Q: The target is the transcriptional regulator MntR, from Bacillota: MTINESVENYLETILILSQKSPIVRSIDIATELNFKKSSVSVAMKNLREKEYITMTNEGYIHLTEAGQKIANMVYEKHTFLSGWLENLGVNDKTAAEDACRIEHVISNESFEAIKKYVNKNTRNINL

The starting binder is a nanobody, with both chains numbered sequentially: DVQLVESGGGLVQAGGSLGLSCAASGTLLGIIAMGWYRQAPGKQREMVATSFGKDTVLYADSAKGRFTISRDNAKNTVYLQMNSLKPEDTAVYYCNYIERESISGYKKYWGQGTQVTVSS

Backbone model:
Amino acid sequence: MTINESVENYLETILILSQKSPIVRSIDIATELNFKKSSVSVAMKNLREKEYITMTNEGYIHLTEAGQKIANMVYEKHTFLSGWLENLGVNDKTAAEDACRIEHVISNESFEAIKKYVNKNTRNINL
Amino acid sequence: DVQLVESGGGLVQAGGSLGLSCAASGTLLGIIAMGWYRQAPGKQREMVATSFGKDTVLYADSAKGRFTISRDNAKNTVYLQMNSLKPEDTAVYYCNYIERESISGYKKYWGQGTQVTVSS
Repeated sequence: MTINESVENYLETILILSQKSPIVRSIDIATELNFKKSSVSVAMKNLREKEYITMTNEGYIHLTEAGQKIANMVYEKHTFLSGWLENLGVNDKTAAEDACRIEHVISNESFEAIKKYVNKNTRNINL
Repeated sequence: DVQLVESGGGLVQAGGSLGLSCAASGTLLGIIAMGWYRQAPGKQREMVATSFGKDTVLYADSAKGRFTISRDNAKNTVYLQMNSLKPEDTAVYYCNYIERESISGYKKYWGQGTQVTVSS
């Protein structure tokens, strides 16, 4: 996992956890990703320095506007790619795993192009 | 804990229209896909329409041009407008939701189904 892939993975994880609870802590992230607490603690410091997250005195983690933008884009890539692969006949487990891999390496330009192609063909398809 | 409730099925004459809806009766967070499937007697369950990603929809060939899927994300509700119905559209229609419950985990929900019967 590259440095950029690690950042995207953490921010997406924070987004997903925040959908389930108003409180997100480093331990919740470590549990979700099955990572060591020390590794997650270092990553949270780095994300805080990059201004992608804030942390309260109680250790509660919140996405900034910049962090949320990144997390939302990765989340959208995941939901599109997994759904598209399933519709192509890929089983749901493989589609989810491959979506997780592709979402961090595909450029925004390529992702938007694929999305436009799929949307155009589904709206205009007649036999 | 979460239940999907379909409504809008029934008996209709060929050429008619029906609108189906499906709503969650519990808290459902992180929905990544909503869709409609159908199963006719003696046949396998088949996809009719699915909505995923931000605004992507896909249709089975048999539904294109006649059926329209839409969704209301604020209400966690998915709709299927069915026009120009044919007897071969007769089936039990099921809604399906896919929730992203974790970074790597999905949970799928199925409704109990609603009967659509199209008479000739």

A: All structures and binding outcomes here are computed rather than measured.

Q: The first step is Y106R. In CDR3, the binder's Y106 hydrogen-bonds to target H78 and S82 and rests against A96. Is predicted binding tighter or looser?

A: Tighter, so this becomes the parent, the design that later steps build on. R106 still touches the target's A96, and adds a salt bridge to E86 and a hydrogen bond to the D92 backbone. A long, positive side chain probably suits this acidic patch.

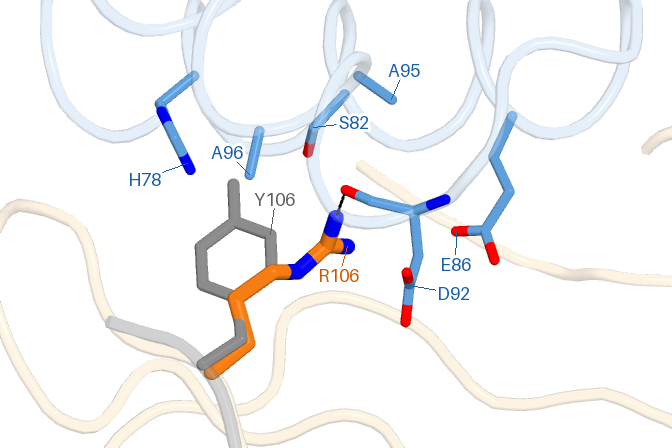
Y106R near target H78, S82, E86 and D92, with the old side chain gray, the new one orange and target residues blue. Here and below, any dashes link polar atoms that lie close in one sampled model; the description keeps to bonds found in a majority of the models.

Q: Next is D55E+V57T+R100Y. In CDR2, D55 bonds to target N119 and R123, and the V57 backbone to T122. In CDR3, R100 pairs with target E12 and lies against I16, Y75 and H78. Does this make the modelled binder less effective?

A: Yes, far less, and the parent stays. No reliable pose emerges. Tyrosine cannot form arginine's salt bridge, a plausible cause, though the other replacements may contribute.

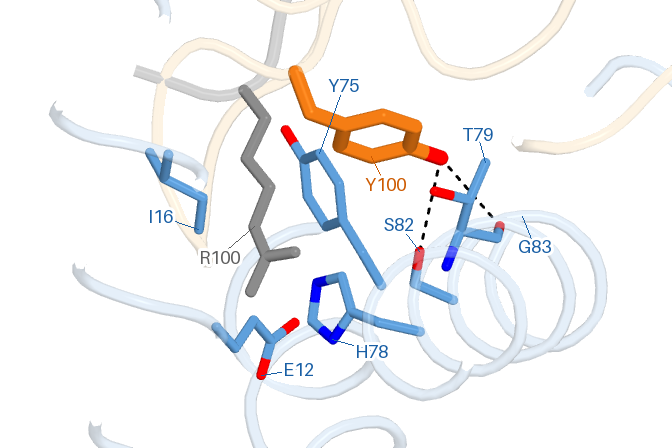
R100Y with target E12, I16, Y75 and H78.

Q: Consider F52Y+Y59N+S102F. In CDR2, F52 sits against target F80, G83 and W84, and Y59 against N124; in CDR3, S102 grazes target I16, K20 and E32. Is predicted recognition compromised?

A: Yes, so the step is dropped. Y52 keeps the same partners, N59 only brushes target T122, and F102 meets E32. The binder's D55 loses its bond to target N119, and its I103 loses packing against E12 and I16. These indirect losses may matter, but no one replacement can be blamed.

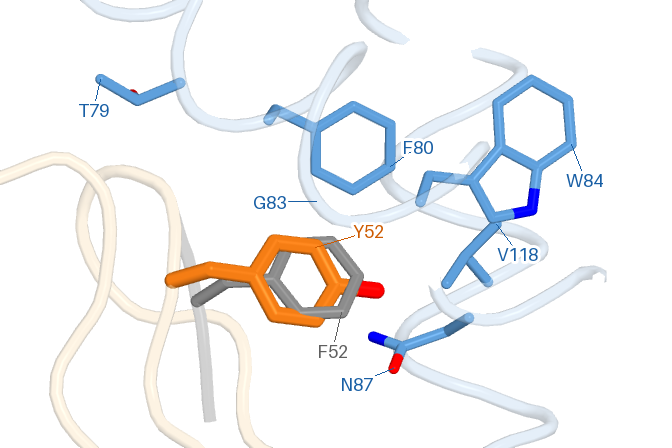
F52Y with target F80, G83 and W84.

Q: Say we introduce I32M+T56N. I32, in CDR1, touches target T79, while T56, in CDR2, contacts F80 and hydrogen-bonds to N119. Is a gain or a loss expected?

A: A loss, and the parent stands. The pose shifts, with M32 touching target Y75 and T79, and N56 bonding to E76. The binder's F52 leaves target G83 and W84, and its D55 leaves N119. The new contacts apparently fail to make up for unseating CDR2.

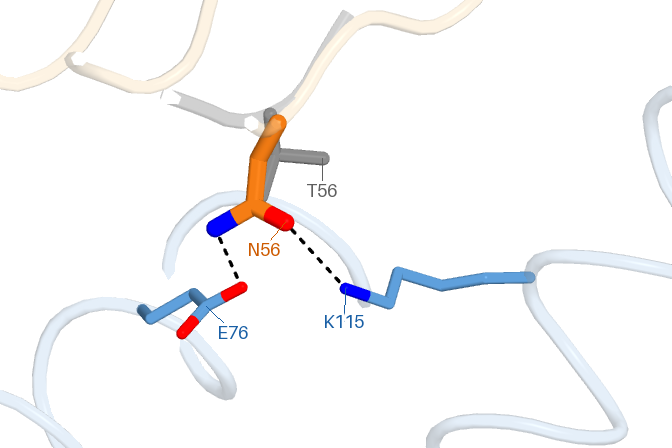
T56N with target E76 and K115, the old binder overlaid on the new pose.

Q: What about L29F+I103L+R106D? L29, in CDR1, touches target K20. I103, in CDR3, contacts target E12, T13 and I16, with a backbone bond to E32, and R106 pairs with E86. Tighter or looser in the model?

A: Looser, so none is kept. F29 meets target Q19, L103 lies against N9, E12 and L33, and D106 bonds to H78. Binder D55 and T56 both lose target N119. Putting a negative charge beside the acidic patch is a likely cost, though it is not tested alone.

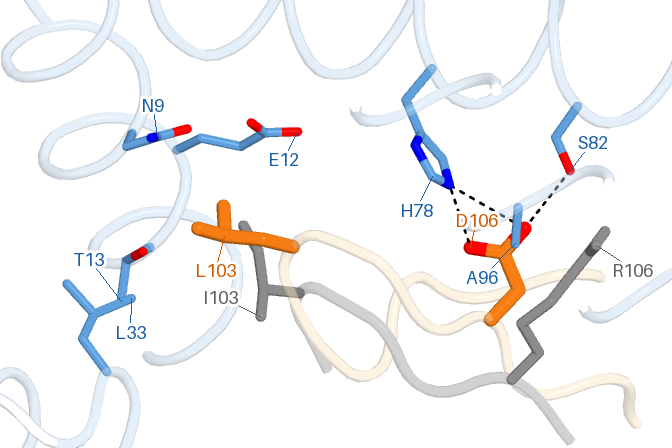
I103L and R106D with target N9, E12, L33 and H78.

Q: Now T56Y+S104Y+R106F. T56 contacts target F80 and N119, S104 in CDR3 skims C100, and R106 engages E86, D92 and A96. Is the binder predicted to be less effective?

A: Yes, much less, and the parent is unchanged. The model cannot place the binder with confidence. Two small residues become bulky and a salt bridge becomes impossible, so crowding and lost charge are both candidates.

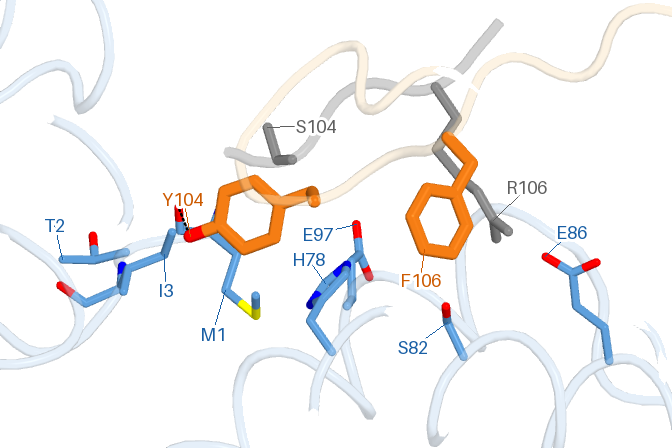
R106F and S104Y with target M1, I3, S82 and E86.

Q: Take L29G+I32L+I103L. L29 touches target K20, I32 touches T79, and I103 lies against E12, T13 and I16. Does computed recognition suffer?

A: No, it improves greatly, making this the parent. G29 just grazes target Q19, L32 keeps T79, and L103 contacts N9, E12 and L33. Binder R100 gains packing against target E12, and binder R106 a salt bridge to D92. The loops may settle better, but the credit cannot be divided: L103 makes the same contacts in the unsuccessful L29F+I103L+R106D.

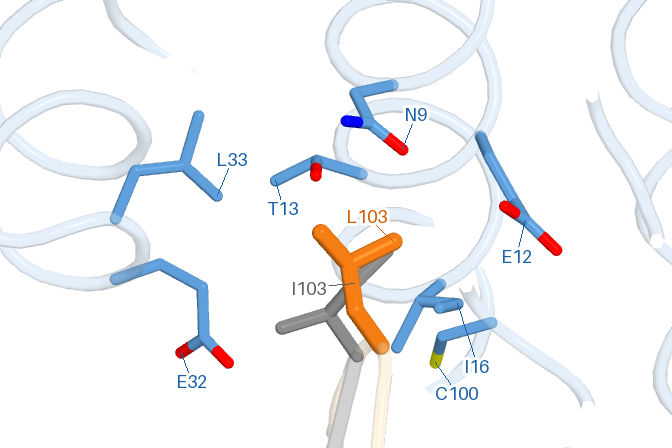
I103L with target N9, E12, T13, I16 and L33.

Q: Suppose we make R100H+S102Y+R106K. R100 pairs with target E12 and bonds to H78, S102 brushes I16 and E32, and R106 binds S82, E86 and D92. Predicted gain or loss?

A: A large loss, with no dependable pose, so the parent stays. Histidine is shorter and mostly uncharged, while lysine keeps the charge but offers fewer hydrogen bonds. Either could weaken an arginine anchor, and the bulk of Y102 may also interfere.

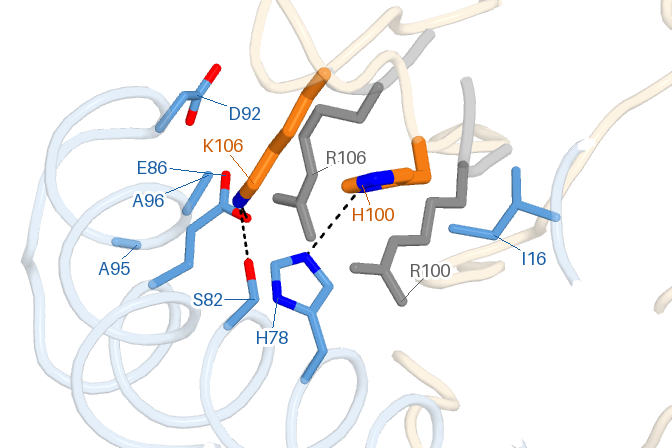
R100H and R106K with target H78, S82, E86 and D92.

Q: Then comes G30L+F52P+R106E. G30, in CDR1, lightly touches target Q19 and Y75, F52 covers F80, G83 and W84, and R106 pairs with E86 and D92. Should we expect tighter or looser binding?

A: Much looser, and the step is discarded. In a shifted pose, L30 contacts target L15, Q19 and Y75, and P52 touches T79 and G83. E106 bonds to target H78 but sits near the like-charged E86. Repulsion and lost aromatic packing could both hurt, as could losing the glycine.

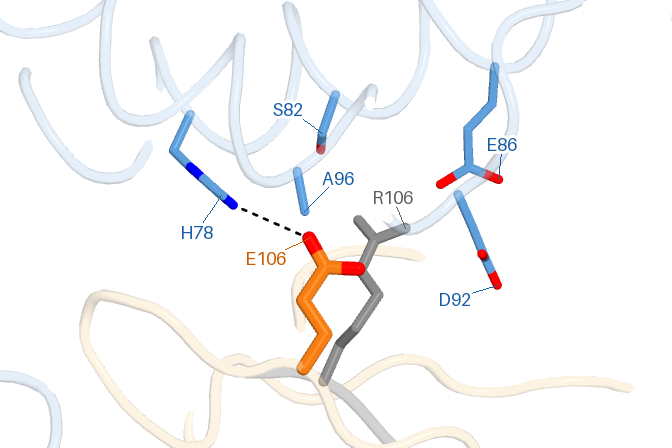
R106E with target H78, E86 and D92.

Q: How about G30D+F52Y+Y59H? G30 skims target Q19 and Y75, F52 rests on F80, G83 and W84, and Y59 now just brushes T122. Is the modelled binder less effective?

A: Yes, by a wide margin, so the parent remains. D30 hydrogen-bonds to target Y75, and H59 grazes T122 and R123. Y52 retains only target G83, while binder D55 and T56 lose N119. Weaker CDR2 contacts may contribute, whichever replacement causes them.

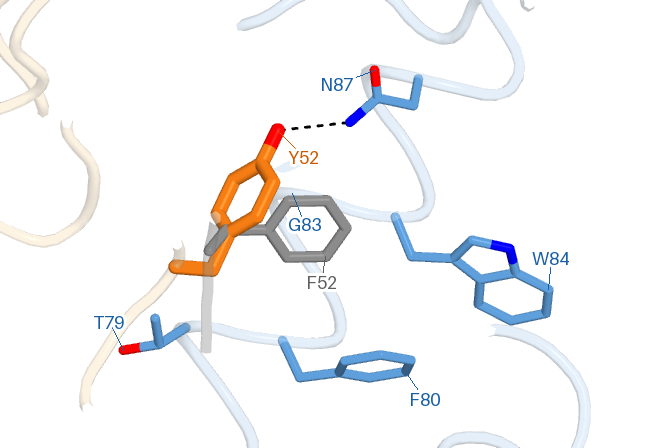
F52Y with target F80, G83 and W84.

Q: Next, G30F+S102R. Both old residues make only glancing contact, G30 with target Q19 and Y75, and S102 with I16 and E32. Does this compromise predicted recognition?

A: Yes, severely, and neither is kept. F30 lies against target L15, I16, Q19 and Y75, and R102 against E32, but binder R106 loses its salt bridge to target D92. Added bulk at these positions may disturb the fit elsewhere.

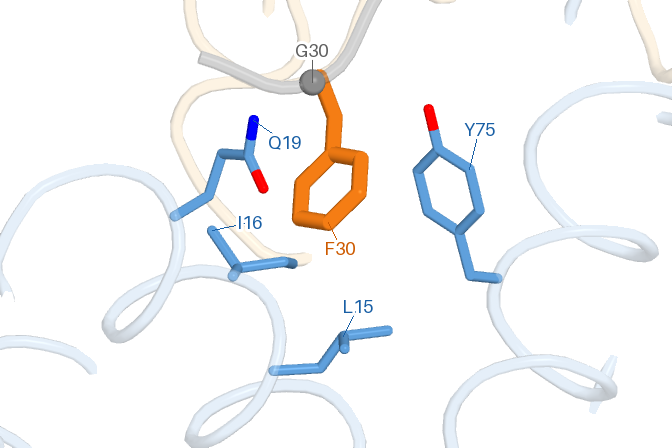
G30F with target L15, I16, Q19 and Y75.

Q: Say we engineer L32P+T50R+Y59P. L32 contacts target T79, while in CDR2, T50 grazes N87 and Y59 grazes T122. Gain or loss in computed binding?

A: A large loss, leaving the parent in place. R50 pairs with target E86 and P59 touches T122, but P32 has no stable partner, and binder D55 loses target N119. Prolines restrict the backbone and cannot donate its hydrogen bond, so they may distort the loops.

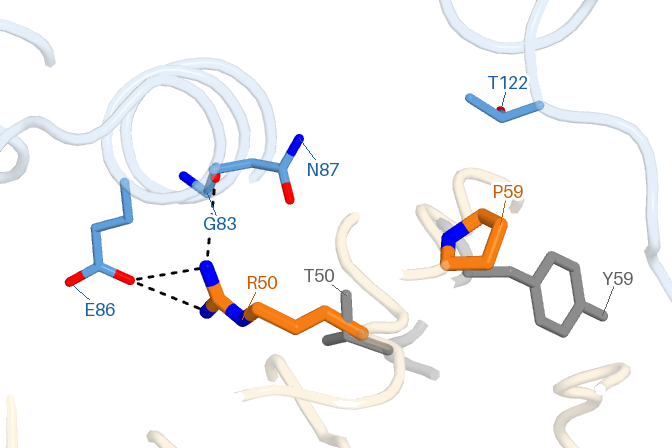
Y59P and T50R with target E86, N87 and T122.

Q: And I31P alone? I31, in CDR1, only brushes target Y75. Tighter or looser, by prediction?

A: Far looser, so isoleucine stays. P31 brushes the same residue, and the contacts do not explain the drop. Proline may disfavor the shape CDR1 needs.

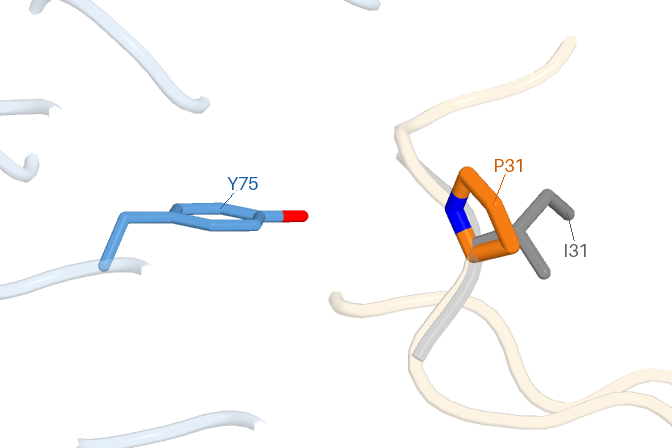
I31P beside target Y75.

Q: Consider S104T+G105S in CDR3. S104 skims target A96, E97 and C100, and G105 has no consistent contact. Is the binder expected to be less effective?

A: No, more effective, and this becomes the parent. T104 nestles against target M1 and C100, and S105 grazes A96. Binder L32 adds target Y75, and binder R106 trades packing on D92 for S82 and A96. Threonine's methyl group may fill a small gap, or serine may steady the loop; neither is tested separately.

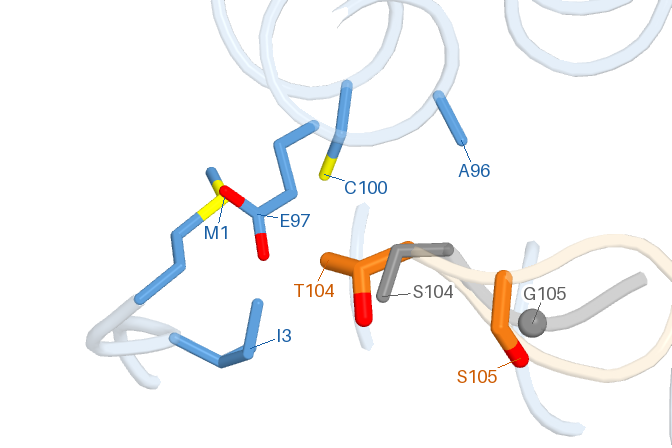
S104T and G105S with target M1, A96 and C100.

Q: Now G30L+F52Y. G30 lightly touches target Q19 and Y75, and F52 sits on F80, G83 and W84. Is recognition compromised in the model?

A: Yes, heavily, so the parent holds. L30 contacts target L15, Q19 and Y75, but Y52 keeps only G83. Binder D55 loses target N119, and binder R100 loses Y75. Since Y52 keeps all its partners in the step that leaves G30 intact, the replacement at 30 may be what dislodges it.

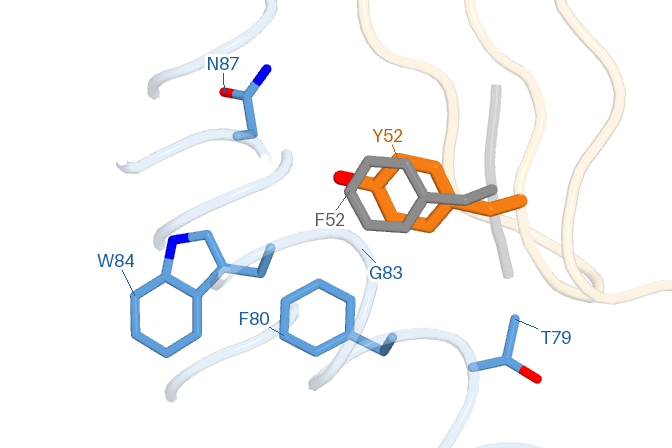
F52Y among target T79, F80, G83 and W84.

Q: Suppose we make just G30S, replacing the glycine that skims target Q19 and Y75. Predicted gain or loss?

A: A large loss, and glycine stays. S30 hydrogen-bonds to both residues, while binder R106 loses packing against target S82, which hardly explains so large a drop. Every replacement tried at 30 adds contacts yet belongs to a much worse design, suggesting that the loop needs glycine's small size or backbone freedom.

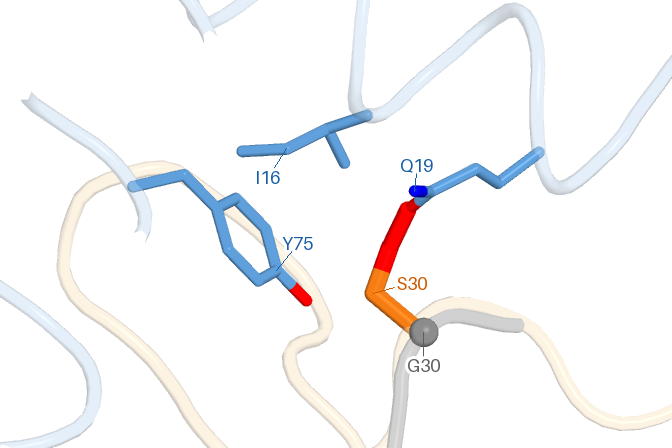
G30S with target I16, Q19 and Y75.

Q: Which design is best overall?

A: The one carrying L29G+I32L+I103L+S104T+G105S+Y106R, predicted to bind far better than the start, with a confidently modelled interface: DVQLVESGGGLVQAGGSLGLSCAASGTLGGILAMGWYRQAPGKQREMVATSFGKDTVLYADSAKGRFTISRDNAKNTVYLQMNSLKPEDTAVYYCNYIERESLTSRKKYWGQGTQVTVSS

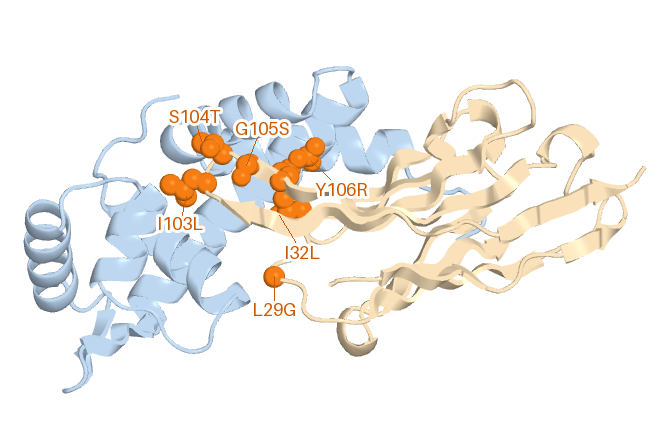
The final complex, with the target pale blue, the binder pale orange and side chains that differ from the start as orange spheres.

Q: What does this target want from a binder?

A: The predictions favor two arginines in CDR3: R100 pairing with target E12 and lying against I16, Y75 and H78, and R106 reaching target E86 and D92. Only Y106R is an isolated improvement. Nearby, binder K108 also pairs with target E86, L103 covers target N9, E12 and L33, and the compact T104 fits against target M1 and C100.

In CDR2, they favor an aromatic F52 on target F80, G83 and W84, with binder D55 and T56 hydrogen-bonding to target N119. In CDR1, they favor glycines at 29 and 30 and leucine at 32, against target Y75 and T79.

They disfavor a side chain at binder position 30 and proline at 31. On evidence from combined replacements only, they also disfavor other loop prolines, acids at 106, large residues at 102 and losing either arginine. Extra contacts alone do not ensure better predicted binding.